Interviewer: Which surface of the target, an acylphosphatase from Desulfurococcales, does this nanobody cover?
Target sequence: MPPGELVRARIRVRGLVQGVFFRATMKEVADQLGVSGWVRNLPDGSVEAVVEGERQRVEELIKWAHRGPPAARVEAVEVEWEPYKGEFKGFKIKYY
Starting nanobody: QVQLQESGGGLVQAGGSLRLSCAASGTSISLYVAGWYRQAPGKERELVAGITRSGEIEYADSVKGRFTISRDNAKNTVYLQMNSLKPEDTAVYYCAVDRPIFDSGEPIRTYWGQGTQVTVSS

Computed backbone of the complex, before any changes:
């Protein structure tokens, strides 16, 4: 497997995941992993993220998302892999 | 071994203030995302305030504008300043620290304090 394969994933996290510090903690994890993209709350109570980076690092972020921060109760993590675009600088919390 | 010790709880009249401290030993809190949680009788534990290593902060809507979380890495301590206290704030308050897994290969670990009682009388 070539080192540094760049990937993109769309992630949807369901459960008790809003109001539990999920987005801020995800940004902390993403920044430490060198994963770029964004995360936001959706009106249906889920959290959505689009992330880009090296496969291993993106997979570690997804592994974290299955657990979440201490107050979260993660019920499902849905991942859709997309073609890499290289469109993000850093990782941001979106409020819209 | 890692230990968190909360202090600063007690009985206070509505409108009063308390400052909670969470002193860590056996680790450095600079490695962690930190937070304060509370649990009232018959209710689930809820986030009150959180602070990341980079300084991102979130508050529960019910405490926003009244409570302030801070950390002092040199004193290895997390604080919660609670102003304008209401009877609804009565609960056991817990601190927790959480370390993401990526640099050390260690599993994600959350450490919880034993809790400190806060009682707000009317």
């Amino acid at each position: 497997m070539p080192p540094g394969e760049l990937v993109r994933a769309r992630i949807r996290v369901r459960g008790l995941v809003q109001g539990v510090f999920f987005r801020a903690t995800m940004k902390e994890v993403a920044d430490q992993l060198g994963v770029s993209g964004w995360v936001r709350n959706l009106p249906d109570g889920s959290v959505e993220a689009v992330v880009e980076g090296e496969r291993q690092r993106v997979e570690e972020l997804i592994k974290w998302a299955h657990r979440g921060p201490p107050a979260a109760r993660v019920e499902a993590v849905e991942v859709e892999w997309e073609p890499y675009k290289g469109e993000f600088k850093g990782f941001k919390i979106k409020y819209y | 071994q890692v230990q968190l010790q909360e202090s600063g709880g007690g009985l206070v009249q509505a409108g009063g203030s308390l400052r909670l401290s969470c002193a860590a030993s056996g680790t450095s809190i600079s490695l962690y995302v930190a937070g304060w949680y509370r649990q009232a009788p018959g209710k689930e534990r809820e986030l009150v305030a959180g602070i990341t290593r980079s300084g991102e902060i979130e508050y529960a809507d019910s405490v926003k504008g009244r409570f302030t979380i801070s950390r002092d890495n040199a004193k290895n301590t997390v604080y919660l300043q609670m102003n304008s206290l209401k009877p609804e704030d009565t609960a056991v308050y817990y601190c927790a620290v959480d370390r993401p897994i990526f640099d050390s290969g260690e599993p994600i670990r959350t450490y919880w304090g034993q809790g400190t009682q806060v009682t707000v009388s009317s």

Designer: It covers parts of two helices and the neighbouring loops. The target's F21 is surrounded by the binder's V33, L47, T52 and E58, while its P70 meets binder D98, T110 and W112. Salt bridges join binder E44, R53 and D98 to target R73, E28 and R67, respectively. Numbering runs sequentially along each chain, without an antibody scheme. All structures and binding outcomes here are computed, and none is measured.

Interviewer: The starting nanobody is our working design. What happens with E56D+I57P, in its CDR2?

Designer: The pair is predicted to weaken binding greatly. Beforehand, binder E56 rests against target K27 and I57 only grazes target F21. Afterwards, the binder cannot be placed reliably. Aspartate has a shorter reach and proline restricts the backbone, so either could be responsible.

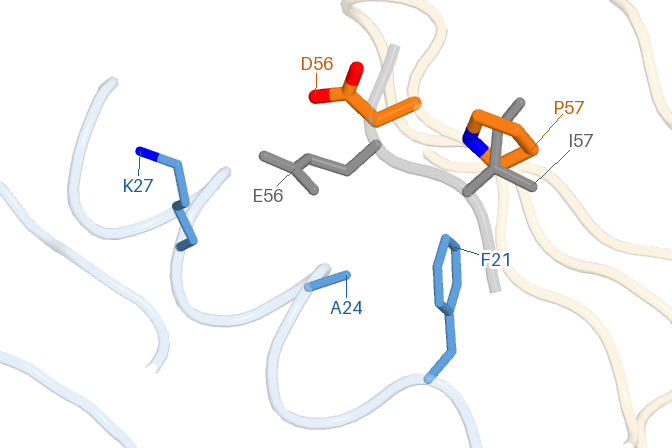
E56D+I57P near target F21, A24 and K27, with old side chains gray, new ones orange and target residues blue. These views use one predicted model apiece and draw its polar contacts as dashes; the discussion ignores those that don't recur across predictions.

Interviewer: How about E58N+T110L, in CDR2 and CDR3?

Designer: Predicted binding weakens. Binder position 58 still touches target F21, position 110 still touches target P70, and binder Y37 now reaches P70 too. But leucine cannot make threonine's hydrogen bond to target R67, and asparagine removes a negative charge. Either loss might matter.

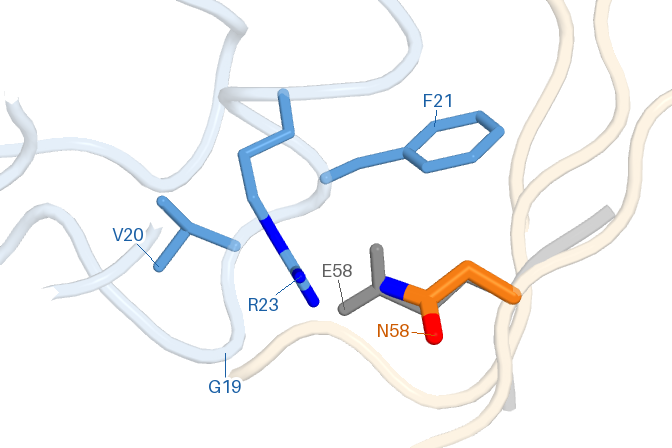
E58N with target G19, V20, F21 and R23.

Interviewer: And E58Q+D98R, in the same loops?

Designer: This step is predicted to weaken binding sharply, leaving no dependable model of the complex. Binder D98 normally pairs with target R67 and leans on P70, so arginine would replace attraction with repulsion. That is a plausible cause, though E58, beside target F21, changes as well.

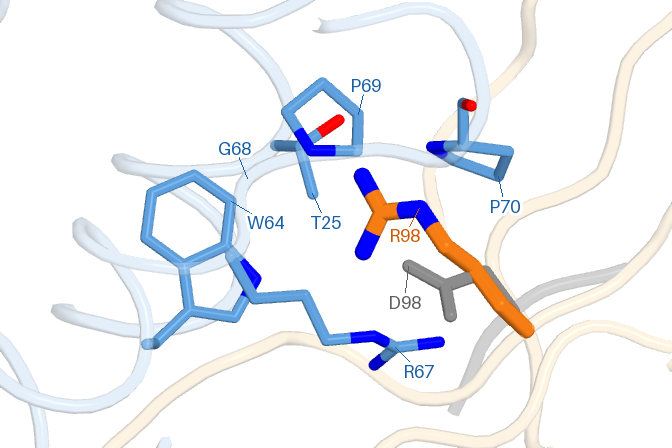
D98R laid onto the earlier design's pose, with target T25, W64, R67, G68, P69 and P70.

Interviewer: What does G50D do in CDR2?

Designer: It weakens predicted binding severely. The binder's glycine just brushes target F21, and with aspartate the binding orientation becomes uncertain. I infer that there is little room beside that ring, especially for a charged group that prefers water.

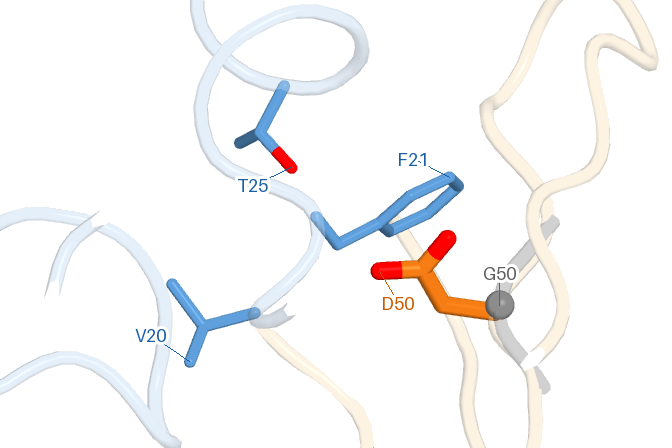
G50D laid onto the earlier design's pose, with target V20, F21 and T25.

Interviewer: Over in CDR1, what about V33H?

Designer: A large weakening of binding is predicted. The binder's valine fits against target F21 and E28, whereas the histidine variant has no trustworthy placement. A larger, more polar ring probably fits poorly where a compact hydrocarbon sits.

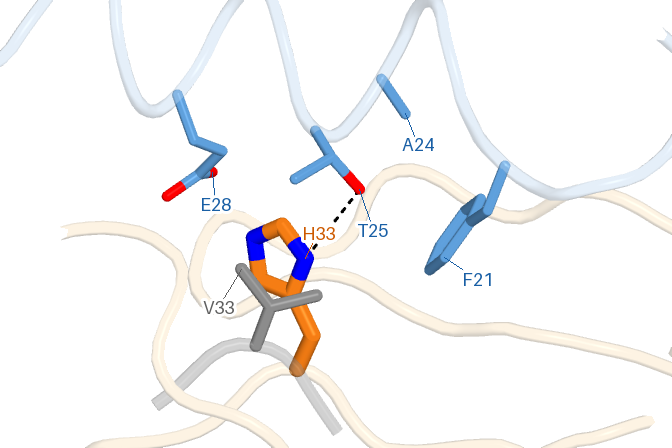
V33H with target F21, A24, T25 and E28.

Interviewer: What follows from I108P in CDR3?

Designer: It is predicted to strengthen binding, so it enters the working design. Isoleucine and proline both lie against target R67, so the contacts don't explain the gain. Proline may help hold the loop in a suitable shape.

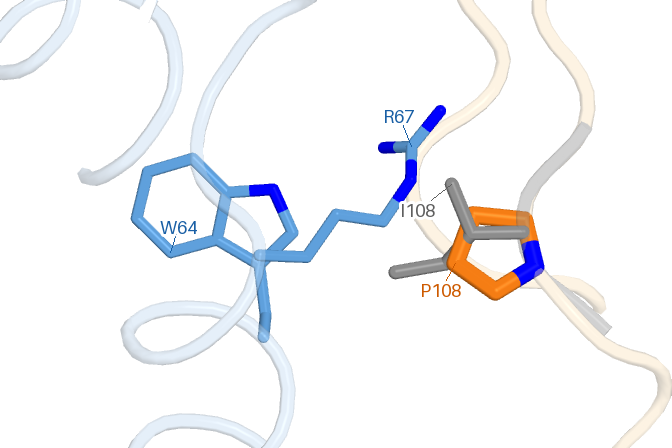
I108P with target W64 and R67.

Interviewer: Back in CDR2, how does I57T fare?

Designer: Binding is predicted to weaken. Both side chains make only glancing contact with target F21. Further away, binder I101 loses its contact with target Q32, and binder T110 its hydrogen bond to target R67. The isoleucine may support the binder's own structure, with indirect effects on the interface.

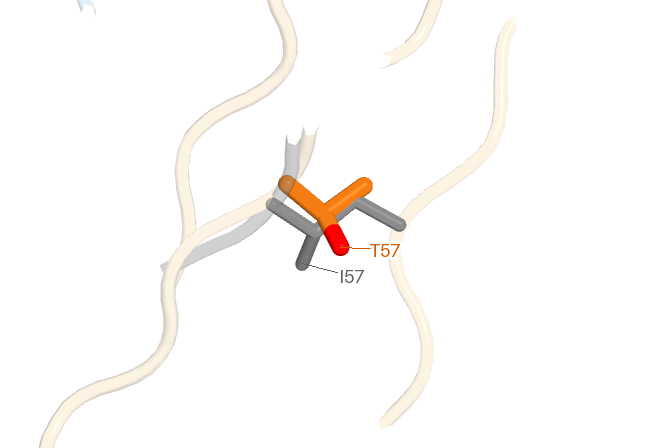
I57T, with no target residue close enough to be drawn.

Interviewer: And its neighbour, with E56I?

Designer: This edit strengthens predicted binding, and the working design now carries E56I+I108P. Like the glutamate, the isoleucine sits against target K27. Lysine has a long hydrocarbon stem beneath its charged tip, and a nonpolar partner may suit that stem better.

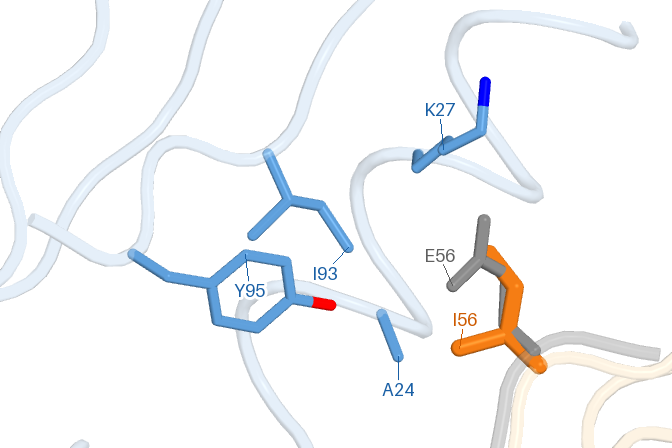
E56I with target A24, K27, I93 and Y95.

Interviewer: Staying in CDR2, what comes of I51G+E58L?

Designer: Together they are predicted to weaken binding substantially. By now binder E58 forms a salt bridge with target R23 as well as touching F21, and leucine keeps only the F21 contact. Binder R53 also loses a hydrogen bond to target Q32. Position 51 is marginal to F21 either way, but glycine could loosen the binder's fold, so the salt bridge is only one suspect.

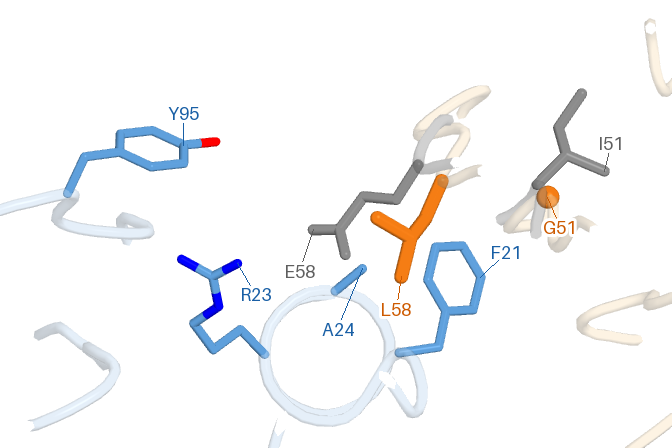
I51G+E58L with target F21, R23, A24 and Y95.

Interviewer: What about S104G+T110Y, both in CDR3?

Designer: The prediction is that they strengthen binding, and both join the working design. Binder T110 at this stage touches only target P70, while tyrosine spans P70 and R67. An aromatic ring suits both proline and arginine's flat end. Position 104 has no lasting target contact before or after, though glycine could alter the loop, so neither edit gets sole credit.

Elsewhere, binder E44 reaches target L16, binder L47 makes a backbone-to-backbone hydrogen bond with target G19, and binder S54 gains a hydrogen bond to target E28. In exchange, binder R53 loses its bond to Q32, and binder P108 eases away from R67.

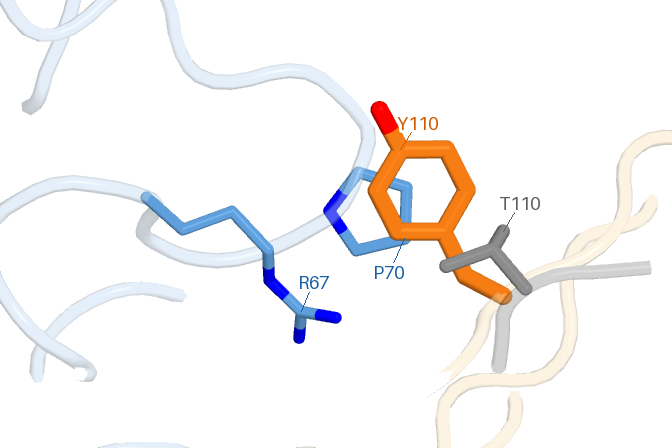
T110Y with target R67 and P70.

Interviewer: What is the result of G50R in CDR2?

Designer: It is expected to weaken binding drastically. Glycine's faint contact with target F21 gives way to a complex with no reliable arrangement. Since both charges fare badly here, crowding or the burial of a charge seems likelier than a preference for one sign.

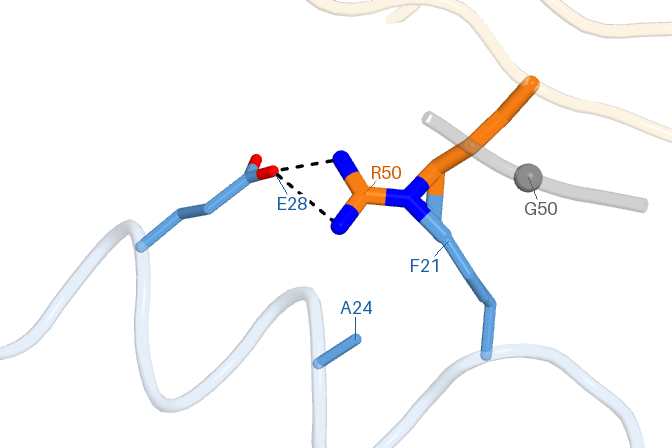
G50R with target F21, A24 and E28.

Interviewer: And G50A+R109S, which adds a CDR3 edit?

Designer: Predicted binding weakens greatly. Alanine makes fuller contact with target F21, while binder position 109 stays at the fringe of target R67. However, the binder's E44 contact with L16 and its hydrogen bonds from L47 to G19 and S54 to E28 disappear. Even a methyl group may push the surfaces out of register, although R109S could contribute.

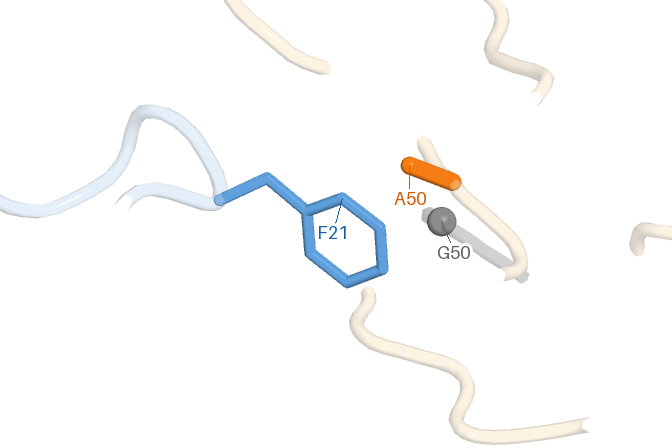
G50A with target F21.

Interviewer: How does CDR3 respond to P100Y+R109V?

Designer: The combination is predicted to weaken binding. Binder P100 nestles against target T25, V29 and W64. Tyrosine gives up T25, adds L33 and makes a hydrogen bond to target E60. Binder F102 gains target L33 and R57, and P108 returns to R67. But binder I101 loses target V29 and Q32, and S54 loses its bond to E28. The bigger ring may displace useful neighbours, though R109V, still only skimming R67, prevents a clean attribution.

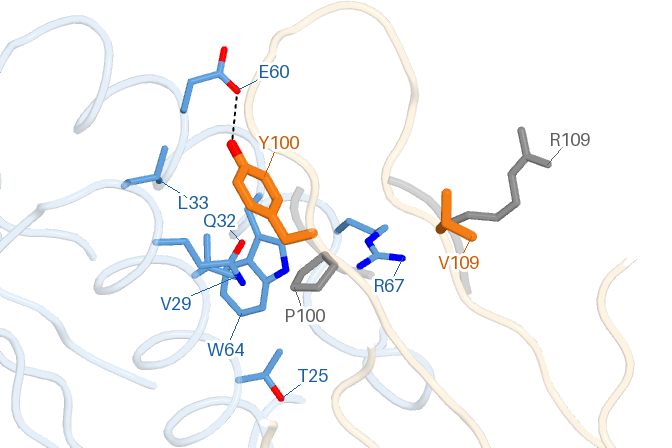
P100Y+R109V with target T25, V29, Q32, L33, E60, W64 and R67.

Interviewer: What happens with R53E in CDR2?

Designer: That is predicted to weaken binding. In the working design, the binder's arginine has only slight contact with target E28 and Q32. Glutamate places a negative charge near E28, and repulsion is the likely cost.

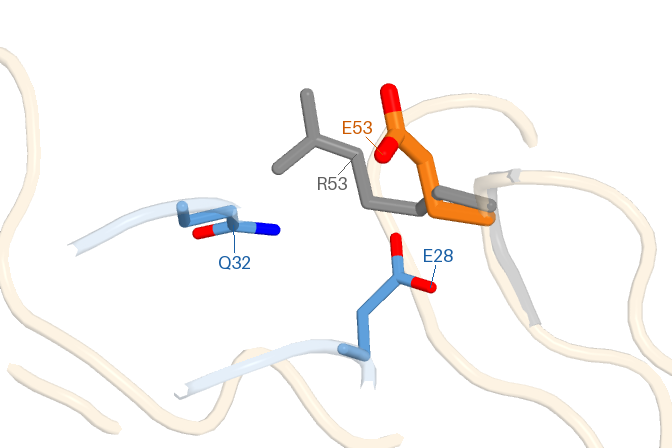
R53E with target E28 and Q32.

Interviewer: And next door, T52I?

Designer: It weakens modelled binding by a wide margin. The binder's threonine touches target F21 and A24. Isoleucine keeps those and adds E28, to which binder R53 gains a backbone hydrogen bond. Yet the links from binder E44, L47 and S54 to target L16, G19 and E28 are lost. The extra bulk may shift how the binder sits.

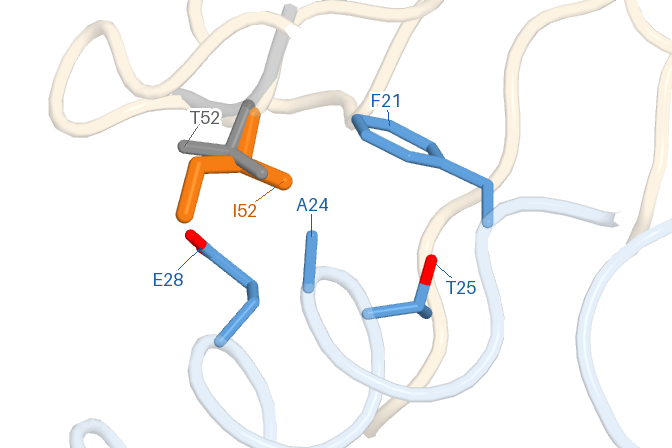
T52I with target F21, A24, T25 and E28.

Interviewer: What does P108W do in CDR3?

Designer: Binding is predicted to weaken. Tryptophan presses on target R67, which the proline now hardly reaches, and binder F102 gains target V29 and L33. Binder L47 still touches target G19 but loses the hydrogen bond, and the E44 and S54 links go too. The proline's value may lie in shaping the loop more than in covering the target.

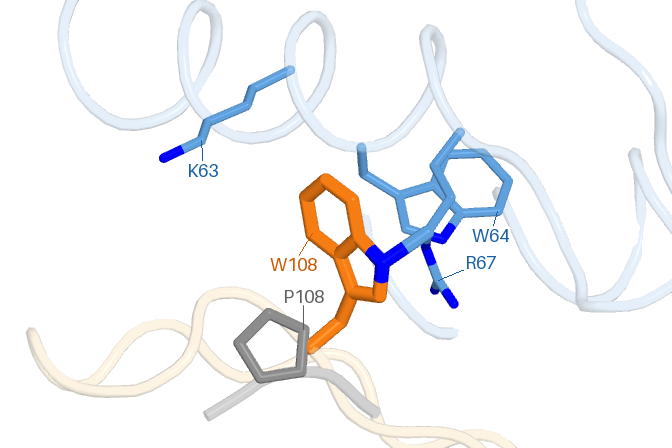
P108W with target K63, W64 and R67.

Interviewer: Which design comes out best overall?

Designer: The one carrying E56I+S104G+I108P+T110Y. Those edits are predicted to strengthen binding greatly over the start, and the interface is modelled with confidence.
Final sequence: QVQLQESGGGLVQAGGSLRLSCAASGTSISLYVAGWYRQAPGKERELVAGITRSGIIEYADSVKGRFTISRDNAKNTVYLQMNSLKPEDTAVYYCAVDRPIFDGGEPPRYYWGQGTQVTVSS

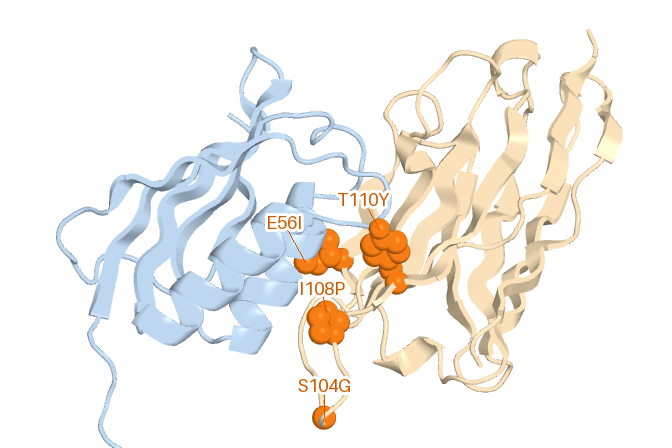
The whole final complex, with the target pale blue, the binder pale orange and side chains that differ from the start as orange spheres.

Interviewer: So what does this target want from a binder?

Designer: The predictions favor a close fit around target F21, with compact V33, bare G50 and small T52 in the binder, and L47 alongside, bonded to the G19 backbone. They favor nonpolar I56 against target K27, and isoleucine over threonine at binder position 57.

In the best model, the binder's acidic E44, E58 and D98 meet target R73, R23 and R67, though no step tests those pairings alone. Polar S54 and D103 make hydrogen bonds to target E28 and Q32. Binder P100 and I101 cover the hydrophobic patch around target V29, while aromatic Y37, Y110 and W112 cover the P70 and A71 loop, with proline preferred nearby at 108.

The predictions argue against extra bulk around F21, against like charges facing target E28 or, less certainly, R67, and against larger side chains that gain local contact at the expense of hydrogen bonds elsewhere.